Student: The target is the nucleotide exchange factor GrpE from an unclassified Sphaerospermopsis, and the binder is a 68-residue minibinder.

Target sequence: MIKRVSIVRHKLISRFNQGVRSQEWGFSTAKPYPVDVIAKALRALLDYLENNPNPSPEFIERLPRSVSAVNRKFLSVLGKRQLIPIELESQEPDFNLCRVVDREERTDVPDQTITKIVRRGFRWGEKIIRPKEVITAKPVV

Starting design: QRRRRERREELLRRYREEGEPPTLEGIQDMFEEAWEEAERGDLDAFKQVLRDLVEVAERAVEIARAEQ

The two are predicted to dock like this:
């Protein structure tokens, strides 16, 4: 498993360098190079699991890292396109960046304070791809 | 978890039946679902999410190659 992941990562890096010139990307709407790199990484992992139906406990324990590594590579390829997680500068929601999906009664923080992050958000440069989904405080009246 | 699976299934239905390509948001949701199943150690569920990710990615490559 480790050798296959290393081989796939090496191929991804090589393909990324070749695809930098395309400059517009997404799985279904961009030039194929970044998607080809990701497709090969995902296929390699799937093929391994299909051919090894009882993988070792150590392999299973590493799977979350393997998934994260492929996703980080995907985001790294797109990172030159400024796809990044939305981070907030304050505990109050910026409604251009957040969607309030629920409110909860609180007495220990001001009205509108973000009390929980339900789902990560992402932006691509200035464009919001997915808003951050949050829960905010409301007063007990 | 159920809502994420349901969203993935609808995304795939639209892609397969209506030709609507997945968005970056949809792909990130699928990666997050795969990660969660891997953390749970549910290999069967993980493999199903992974198969769907592979389908989306490989079809996108085929479409892009046909346009070259």
């Amino acid at each position: 498993m480790i050798k296959r992941v290393s081989i796939v990562r090496h191929k991804l890096i090589s393909r990324f360098n070749q695809g930098v010139r395309s400059q517009e990307w997404g799985f279904s709407t961009a030039k194929p190079y970044p998607v080809d790199v990701i497709a090969k990484a995902l296929r390699a992992l799937l093929d391994y699991l299909e051919n090894n139906p009882n993988p070792s406990p150590e392999f299973i324990e590493r799977l979350p890292r393997s998934v994260s590594a492929v996703n980080r590579k995907f985001l790294s390829v797109l990172g030159k396109r400024q796809l990044i997680p939305i981070e907030l500068e304050s505990q109050e929601p910026d409604f251009n960046l957040c969607r309030v999906v629920d409110r909860e009664e609180r007495t220990d923080v001001p009205d509108q304070t973000i009390t929980k992050i339900v789902r990560r958000g992402f932006r691509w440069g200035e464009k919001i791809i997915r808003p951050k989904e949050v829960i905010t405080a409301k007063p007990v009246v | 978890q159920r809502r994420r699976r349901e969203r993935r299934e609808e995304l795939l239905r639209r892609y397969r039946e209506e030709g609507e390509p997945p968005t970056l948001e949809g792909i990130q949701d699928m990666f997050e679902e795969a990660w969660e199943e891997a953390e749970r150690g549910d290999l069967d569920a993980f493999k199903q999410v992974l198969r769907d990710l592979v389908e989306v990615a490989e079809r996108a490559v085929e479409i892009a190659r046909a346009e070259q």

How do they sit together?

Tutor: All structures and binding changes here are computational predictions, not experimental observations. The binder's third helix lays Phe46, Leu50, Leu53 and Val54 along a hydrophobic stretch that includes target Leu42, Leu45, Leu46 and Leu49, with salt bridges alongside. Its second helix runs past target Pro64, Asn71 and Phe74, and points acidic residues at target Arg119 and Arg120.

Student: Binder Lys47 rests on target Leu49, and binder Glu58 forms a salt bridge with target Arg43. What does K47N/E58W do?

Tutor: Computed binding goes down sharply. The binder shifts, Asn47 only grazes target Leu46 and Leu49, and Trp58 lies against target Ala39. Losing the charge pair may contribute, but the two substitutions cannot be separated. The starting sequence remains the working design.

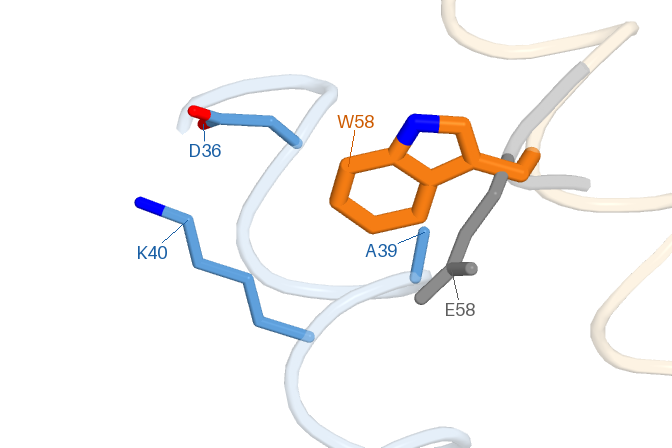
E58W beside target Asp36, Ala39 and Lys40, with the old side chain gray, the new one orange and target residues blue. Here and below, any dashes link polar atoms that lie close in one sampled model; only those that persist from model to model count as bonds in the text.

Student: What about Q28R? Binder Gln28 hydrogen-bonds to target Asn71.

Tutor: It is predicted to be damaging, so Gln28 stays. In a shifted pose, the arginine touches target Leu75 and the hydrogen bond is gone. The shorter, neutral amide probably suits target Asn71 better.

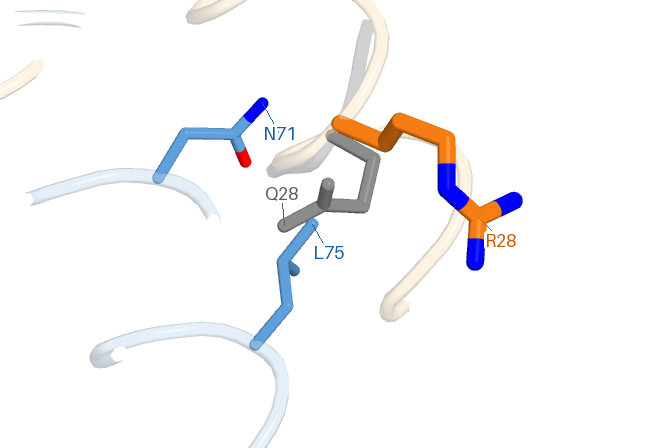
Q28R with target Asn71 and Leu75.

Student: L43K/L53E replaces binder Leu43, which touches target Pro55, and binder Leu53, which touches target Leu42. How does it fare?

Tutor: This variant is predicted to be severely damaging and is dropped. The binder cannot be placed reliably, so its new contacts are unknown. Burying charges where leucines meet nonpolar surface is usually costly, and either substitution could be responsible.

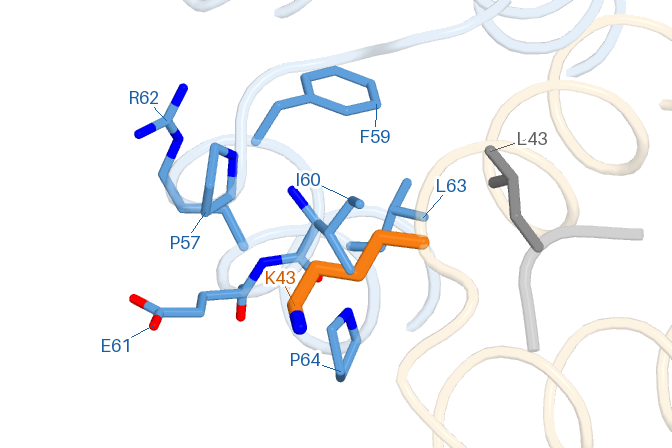
L43K overlaid on the earlier pose, near target Phe59, Ile60, Leu63 and Pro64.

Student: Binder Asp29 has a salt bridge to target Arg119. What happens with D29E?

Tutor: Computed binding is about the same, and the working design keeps Asp29. Glu29 has no lasting partner, but the binder moves so that its Glu20 pairs with target Arg120 and its Gly19 backbone hydrogen-bonds to target Arg130. These gains may offset the lost bridge.

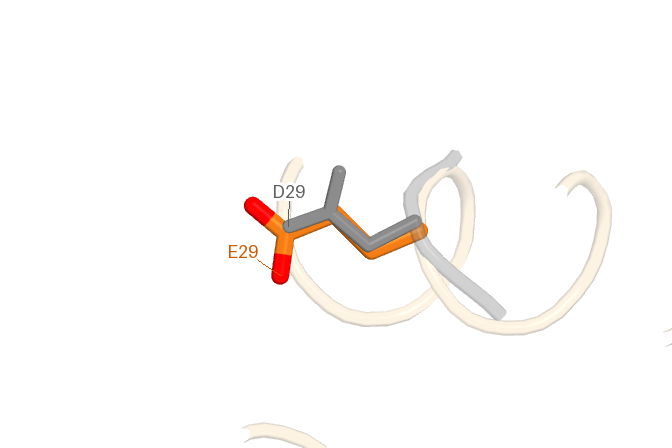
D29E, with no target residue near enough to draw.

Student: And F31G? Binder Phe31 sits against target Leu42, Val70 and Asn71.

Tutor: Computed binding goes down, so it is set aside. Glycine scarcely reaches target Asn71, the pose changes, and binder Gln28 loses its hydrogen bond. Removing the side chain probably leaves a gap, and glycine may also loosen the helix.

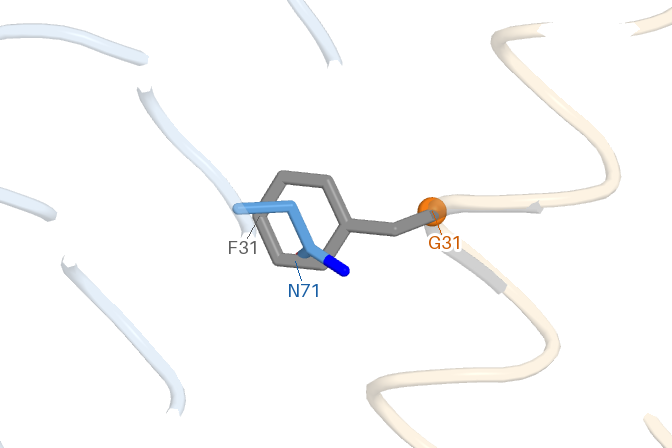
F31G next to target Asn71.

Student: Binder Leu50 nestles among target Leu42, Leu45 and Leu46. What does L50F bring?

Tutor: It is predicted to be tolerated, with no clear gain, and is not carried forward. Phe50 meets the same leucines, while the binder shifts and trades some contacts elsewhere. This patch seems able to accommodate a larger hydrophobic group without rewarding it.

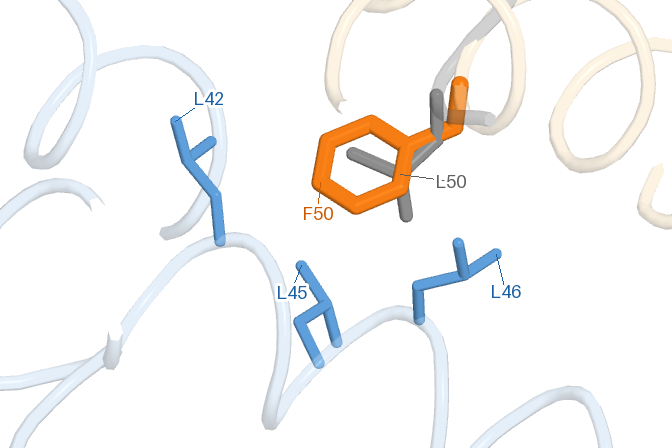
L50F among target Leu42, Leu45 and Leu46.

Student: L50V/R51F changes that leucine along with binder Arg51, which touches target Leu46 and forms a salt bridge with target Glu50. What is the result?

Tutor: The pair is predicted to be damaging and is not kept. Val50 reaches target Leu42 and Leu46 but not Leu45, while Phe51 keeps the Leu46 contact without the bridge. Shorter reach, the missing charge or both could account for it.

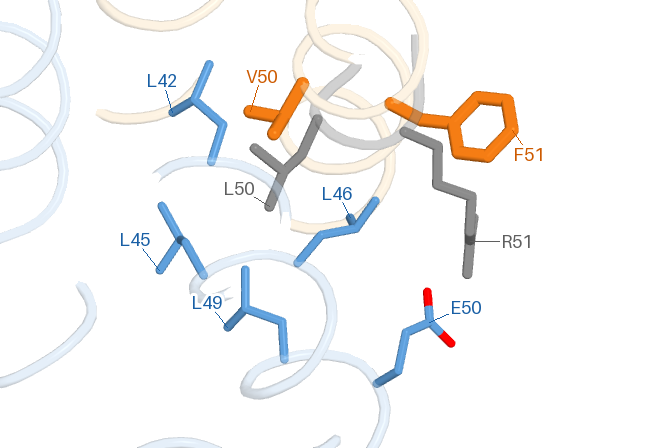
L50V/R51F with target Leu42, Leu45, Leu46, Leu49 and Glu50.

Student: How about P21L/F31R? Binder Pro21 is in a loop with no consistent target contact, and Phe31 again starts against target Leu42, Val70 and Asn71.

Tutor: Computed binding goes down steeply, leaving the working design unchanged. No dependable pose emerges. A charge in the largely nonpolar site of position 31 is a plausible cause, though losing the proline could also alter the loop.

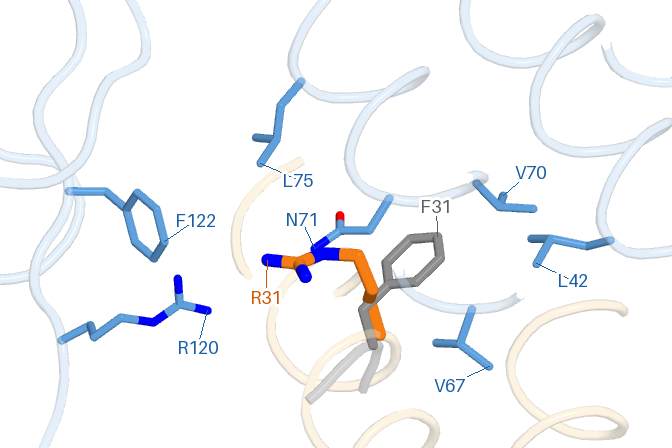
F31R overlaid on the earlier pose, near target Leu42, Val67, Val70 and Asn71.

Student: In R51Y/V54F, binder Arg51 starts on target Leu46 and Glu50, and binder Val54 on target Leu42, Arg43 and Leu46. What follows?

Tutor: The variant is predicted to be strongly damaging and is discarded. Tyr51 still touches target Leu46 and hydrogen-bonds to Glu50, and Phe54 adds target Ala39. However, the binder shifts, its Leu50 leaves target Leu42, and its Glu58 loses the bridge to target Arg43. The ring at 54 may wedge the helices apart, though position 51 also loses its charge.

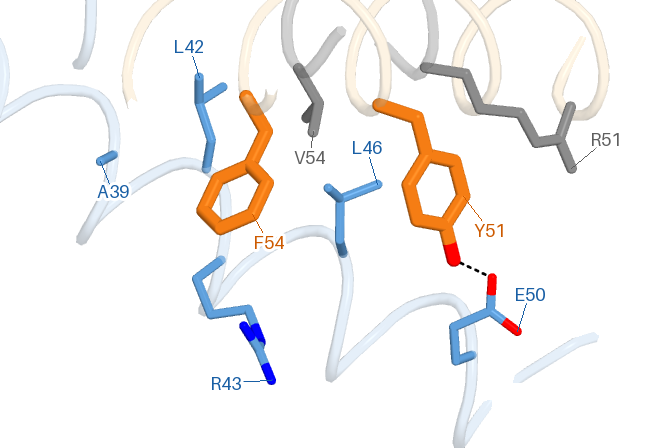
R51Y/V54F with target Ala39, Leu42, Arg43, Leu46 and Glu50.

Student: Binder Ala38 faces target Leu63 and Pro64, and binder Ala57 faces target Ala39. What does A38Y/A57R do?

Tutor: Computed binding goes down a long way, so both alanines stay. There is no trustworthy pose to read contacts from. Alanines often sit where surfaces approach closely, so one or both larger side chains may not fit.

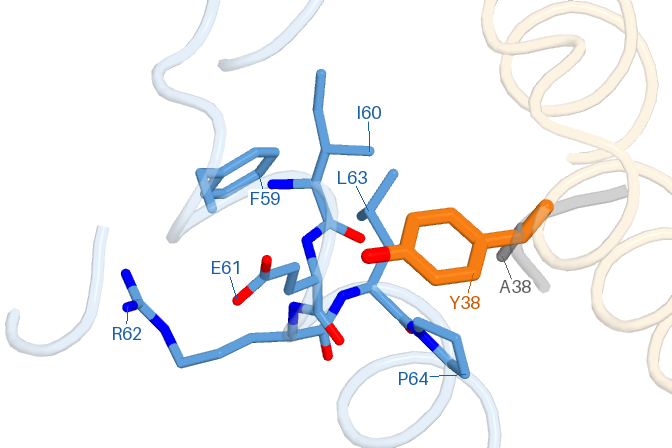
A38Y overlaid on the earlier pose, near target Ile60, Arg62, Leu63 and Pro64.

Student: What of V54L alone, at the binder valine touching target Leu42, Arg43 and Leu46?

Tutor: It is predicted to be damaging, and valine is retained. Leu54 gains target Ala39 but gives up Leu46, and binder Leu50 again comes off target Leu42. As with phenylalanine, extra bulk here appears to disturb the neighboring packing.

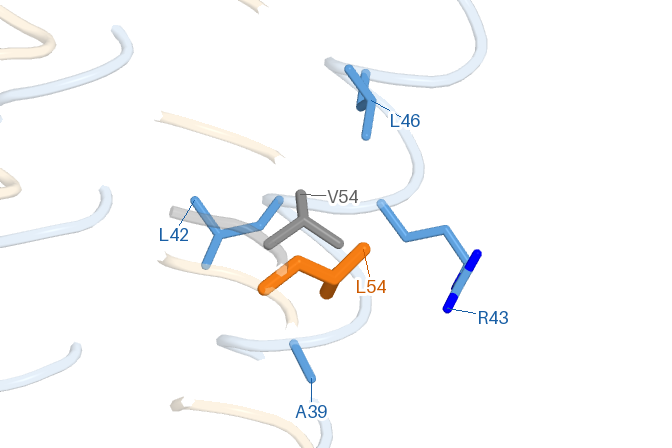
V54L with target Ala39, Leu42, Arg43 and Leu46.

Student: D29S returns to the binder aspartate paired with target Arg119. How does it compare?

Tutor: Computed binding hardly moves, and Asp29 stays. Ser29 makes no stable contact, and binder Gly19 and Glu20 again engage target Arg130 and Arg120, respectively. Both replacements at 29 suggest that its bridge is dispensable when other contacts can form.

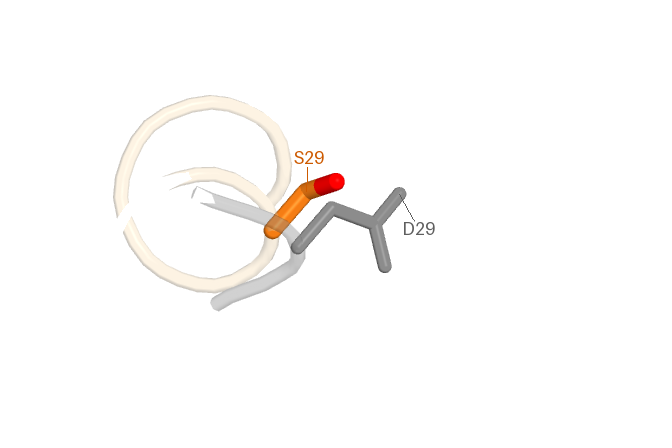
D29S, with no target residue within drawing distance.

Student: Next is Q1S/L24F. Binder Gln1 has no regular contact with the target, while binder Leu24 touches target Phe74 and Leu78. What happens?

Tutor: This variant is predicted to be advantageous and becomes the working design. Phe24 keeps both contacts and extends to target Leu75, Leu83 and Phe122, while Ser1 remains without a partner. Fuller coverage of this hydrophobic cluster is a likely explanation, although no variant isolates either substitution.

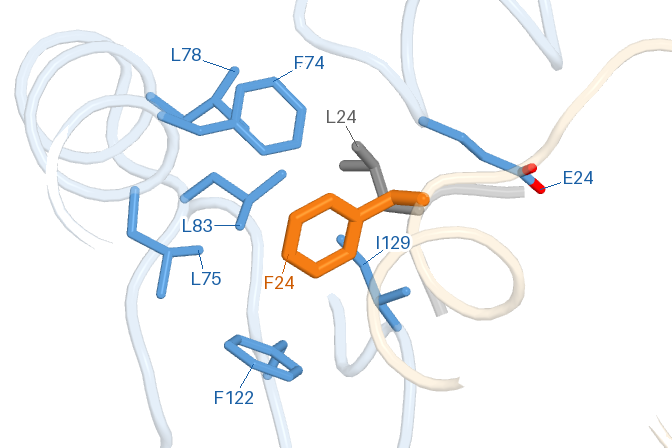
L24F with target Phe74, Leu75, Leu78, Leu83 and Phe122.

Student: On that background, what does E39L/L50Y do? Binder Glu39 lies on target Pro64, and binder Leu50 on target Leu42, Leu45 and Leu46.

Tutor: The pair is predicted to be tolerated, about level with the working design, and is not adopted. Leu39 stays on target Pro64. Tyr50 hydrogen-bonds to the backbone of target Leu42 and touches Leu45 and Leu46. As the pose moves, binder Phe24 loses target Phe74 and Leu78, so gains and losses may cancel.

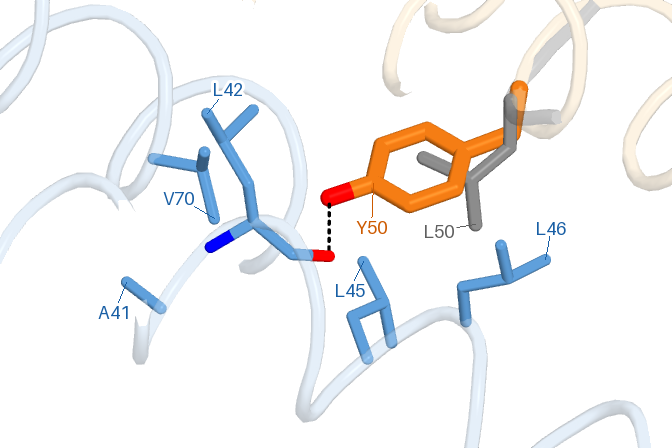
L50Y with target Ala41, Leu42, Leu45, Leu46 and Val70.

Student: In the working design, Phe31 contacts target Ile38, Leu42, Val67, Val70 and Asn71. What about F31L?

Tutor: Computed binding goes up, and F31L joins Q1S/L24F in the working design. Leu31 lies against target Asn71 and Phe74. The binder resettles, its Arg7 pairing with target Glu133 and its Phe24 gaining target Val35 while leaving Leu75 and Phe122. The local contacts alone do not explain the gain. Leucine may allow a better overall fit while keeping the nonpolar bulk that glycine lacks.

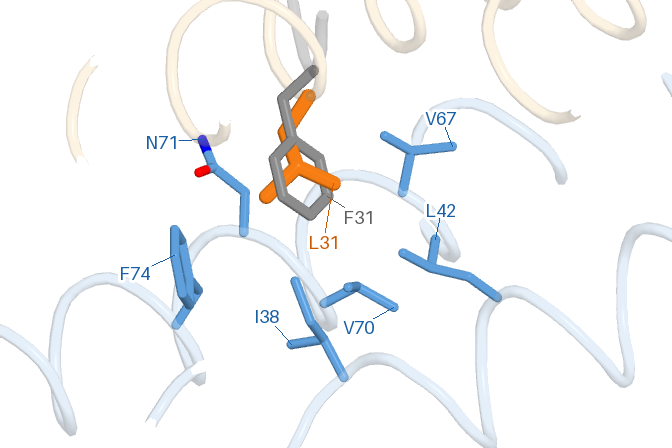
F31L with target Ile38, Leu42, Val67, Val70, Asn71 and Phe74.

Student: How does E58Y fare, at the binder glutamate that bridges to target Arg43?

Tutor: It is predicted to be damaging, so Glu58 remains. The tyrosine leans on target Ala39 and Arg43 in an altered pose. Ring packing apparently cannot replace the charge pair, which also fits the earlier tryptophan variant.

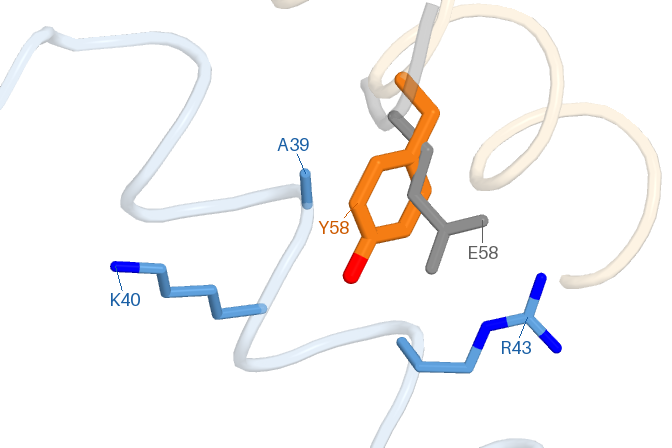
E58Y with target Ala39, Lys40 and Arg43.

Student: Binder Glu32 lies against target Arg120 and forms a salt bridge with it. What is the effect of E32K?

Tutor: Computed binding goes down, and the substitution is left out. Lys32 finds no steady partner, and the shift costs binder Arg7 its contacts with target Arg119 and Glu133. A positive charge is probably unwelcome beside target Arg120.

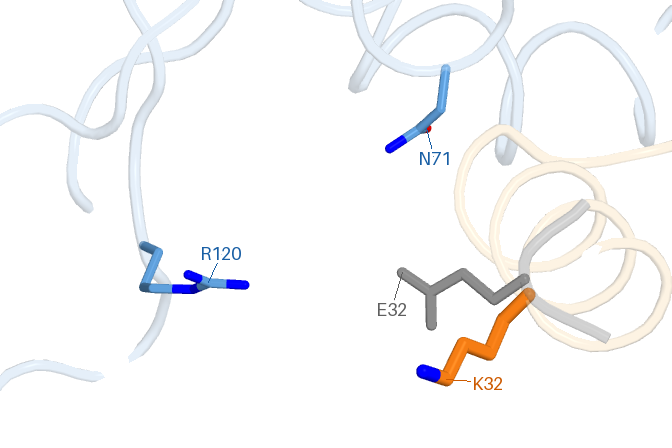
E32K with target Asn71 and Arg120.

Student: Which design comes out best overall?

Tutor: The one carrying Q1S/L24F/F31L, which has better computed binding than the start and a confidently predicted interface.

Final design: SRRRRERREELLRRYREEGEPPTFEGIQDMLEEAWEEAERGDLDAFKQVLRDLVEVAERAVEIARAEQ

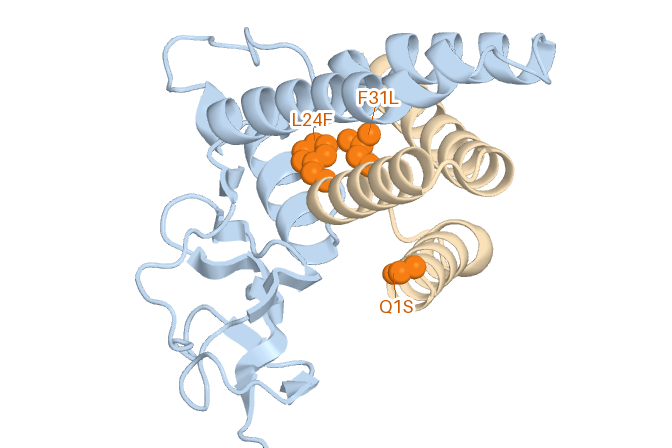
The final complex, with the target pale blue, the binder pale orange and the Q1S/L24F/F31L side chains as orange spheres.

Student: So what does this target want from a binder?

Tutor: The predictions favor a hydrophobic face with carefully sized side chains. On the binder's second helix, that means phenylalanine at 24, seen only together with Ser1, against target Phe74, Leu78 and Leu83, and leucine at 31. On the third helix, position 50 accepts leucine or an aromatic ring against the target's leucines, while 54 does best as valine.

Around that face, they favor binder Gln28 for target Asn71, and glutamates at 32 and 58 for target Arg120 and Arg43. Binder position 29 is more forgiving.

They disfavor glycine at 31, extra bulk at 54, positive charge at 28 or 32, and a ring at 58. On the weaker evidence of paired substitutions, they also argue against charges at binder positions 31, 43 and 53, aromatic replacements for Arg51, and large side chains in place of Ala38 and Ala57.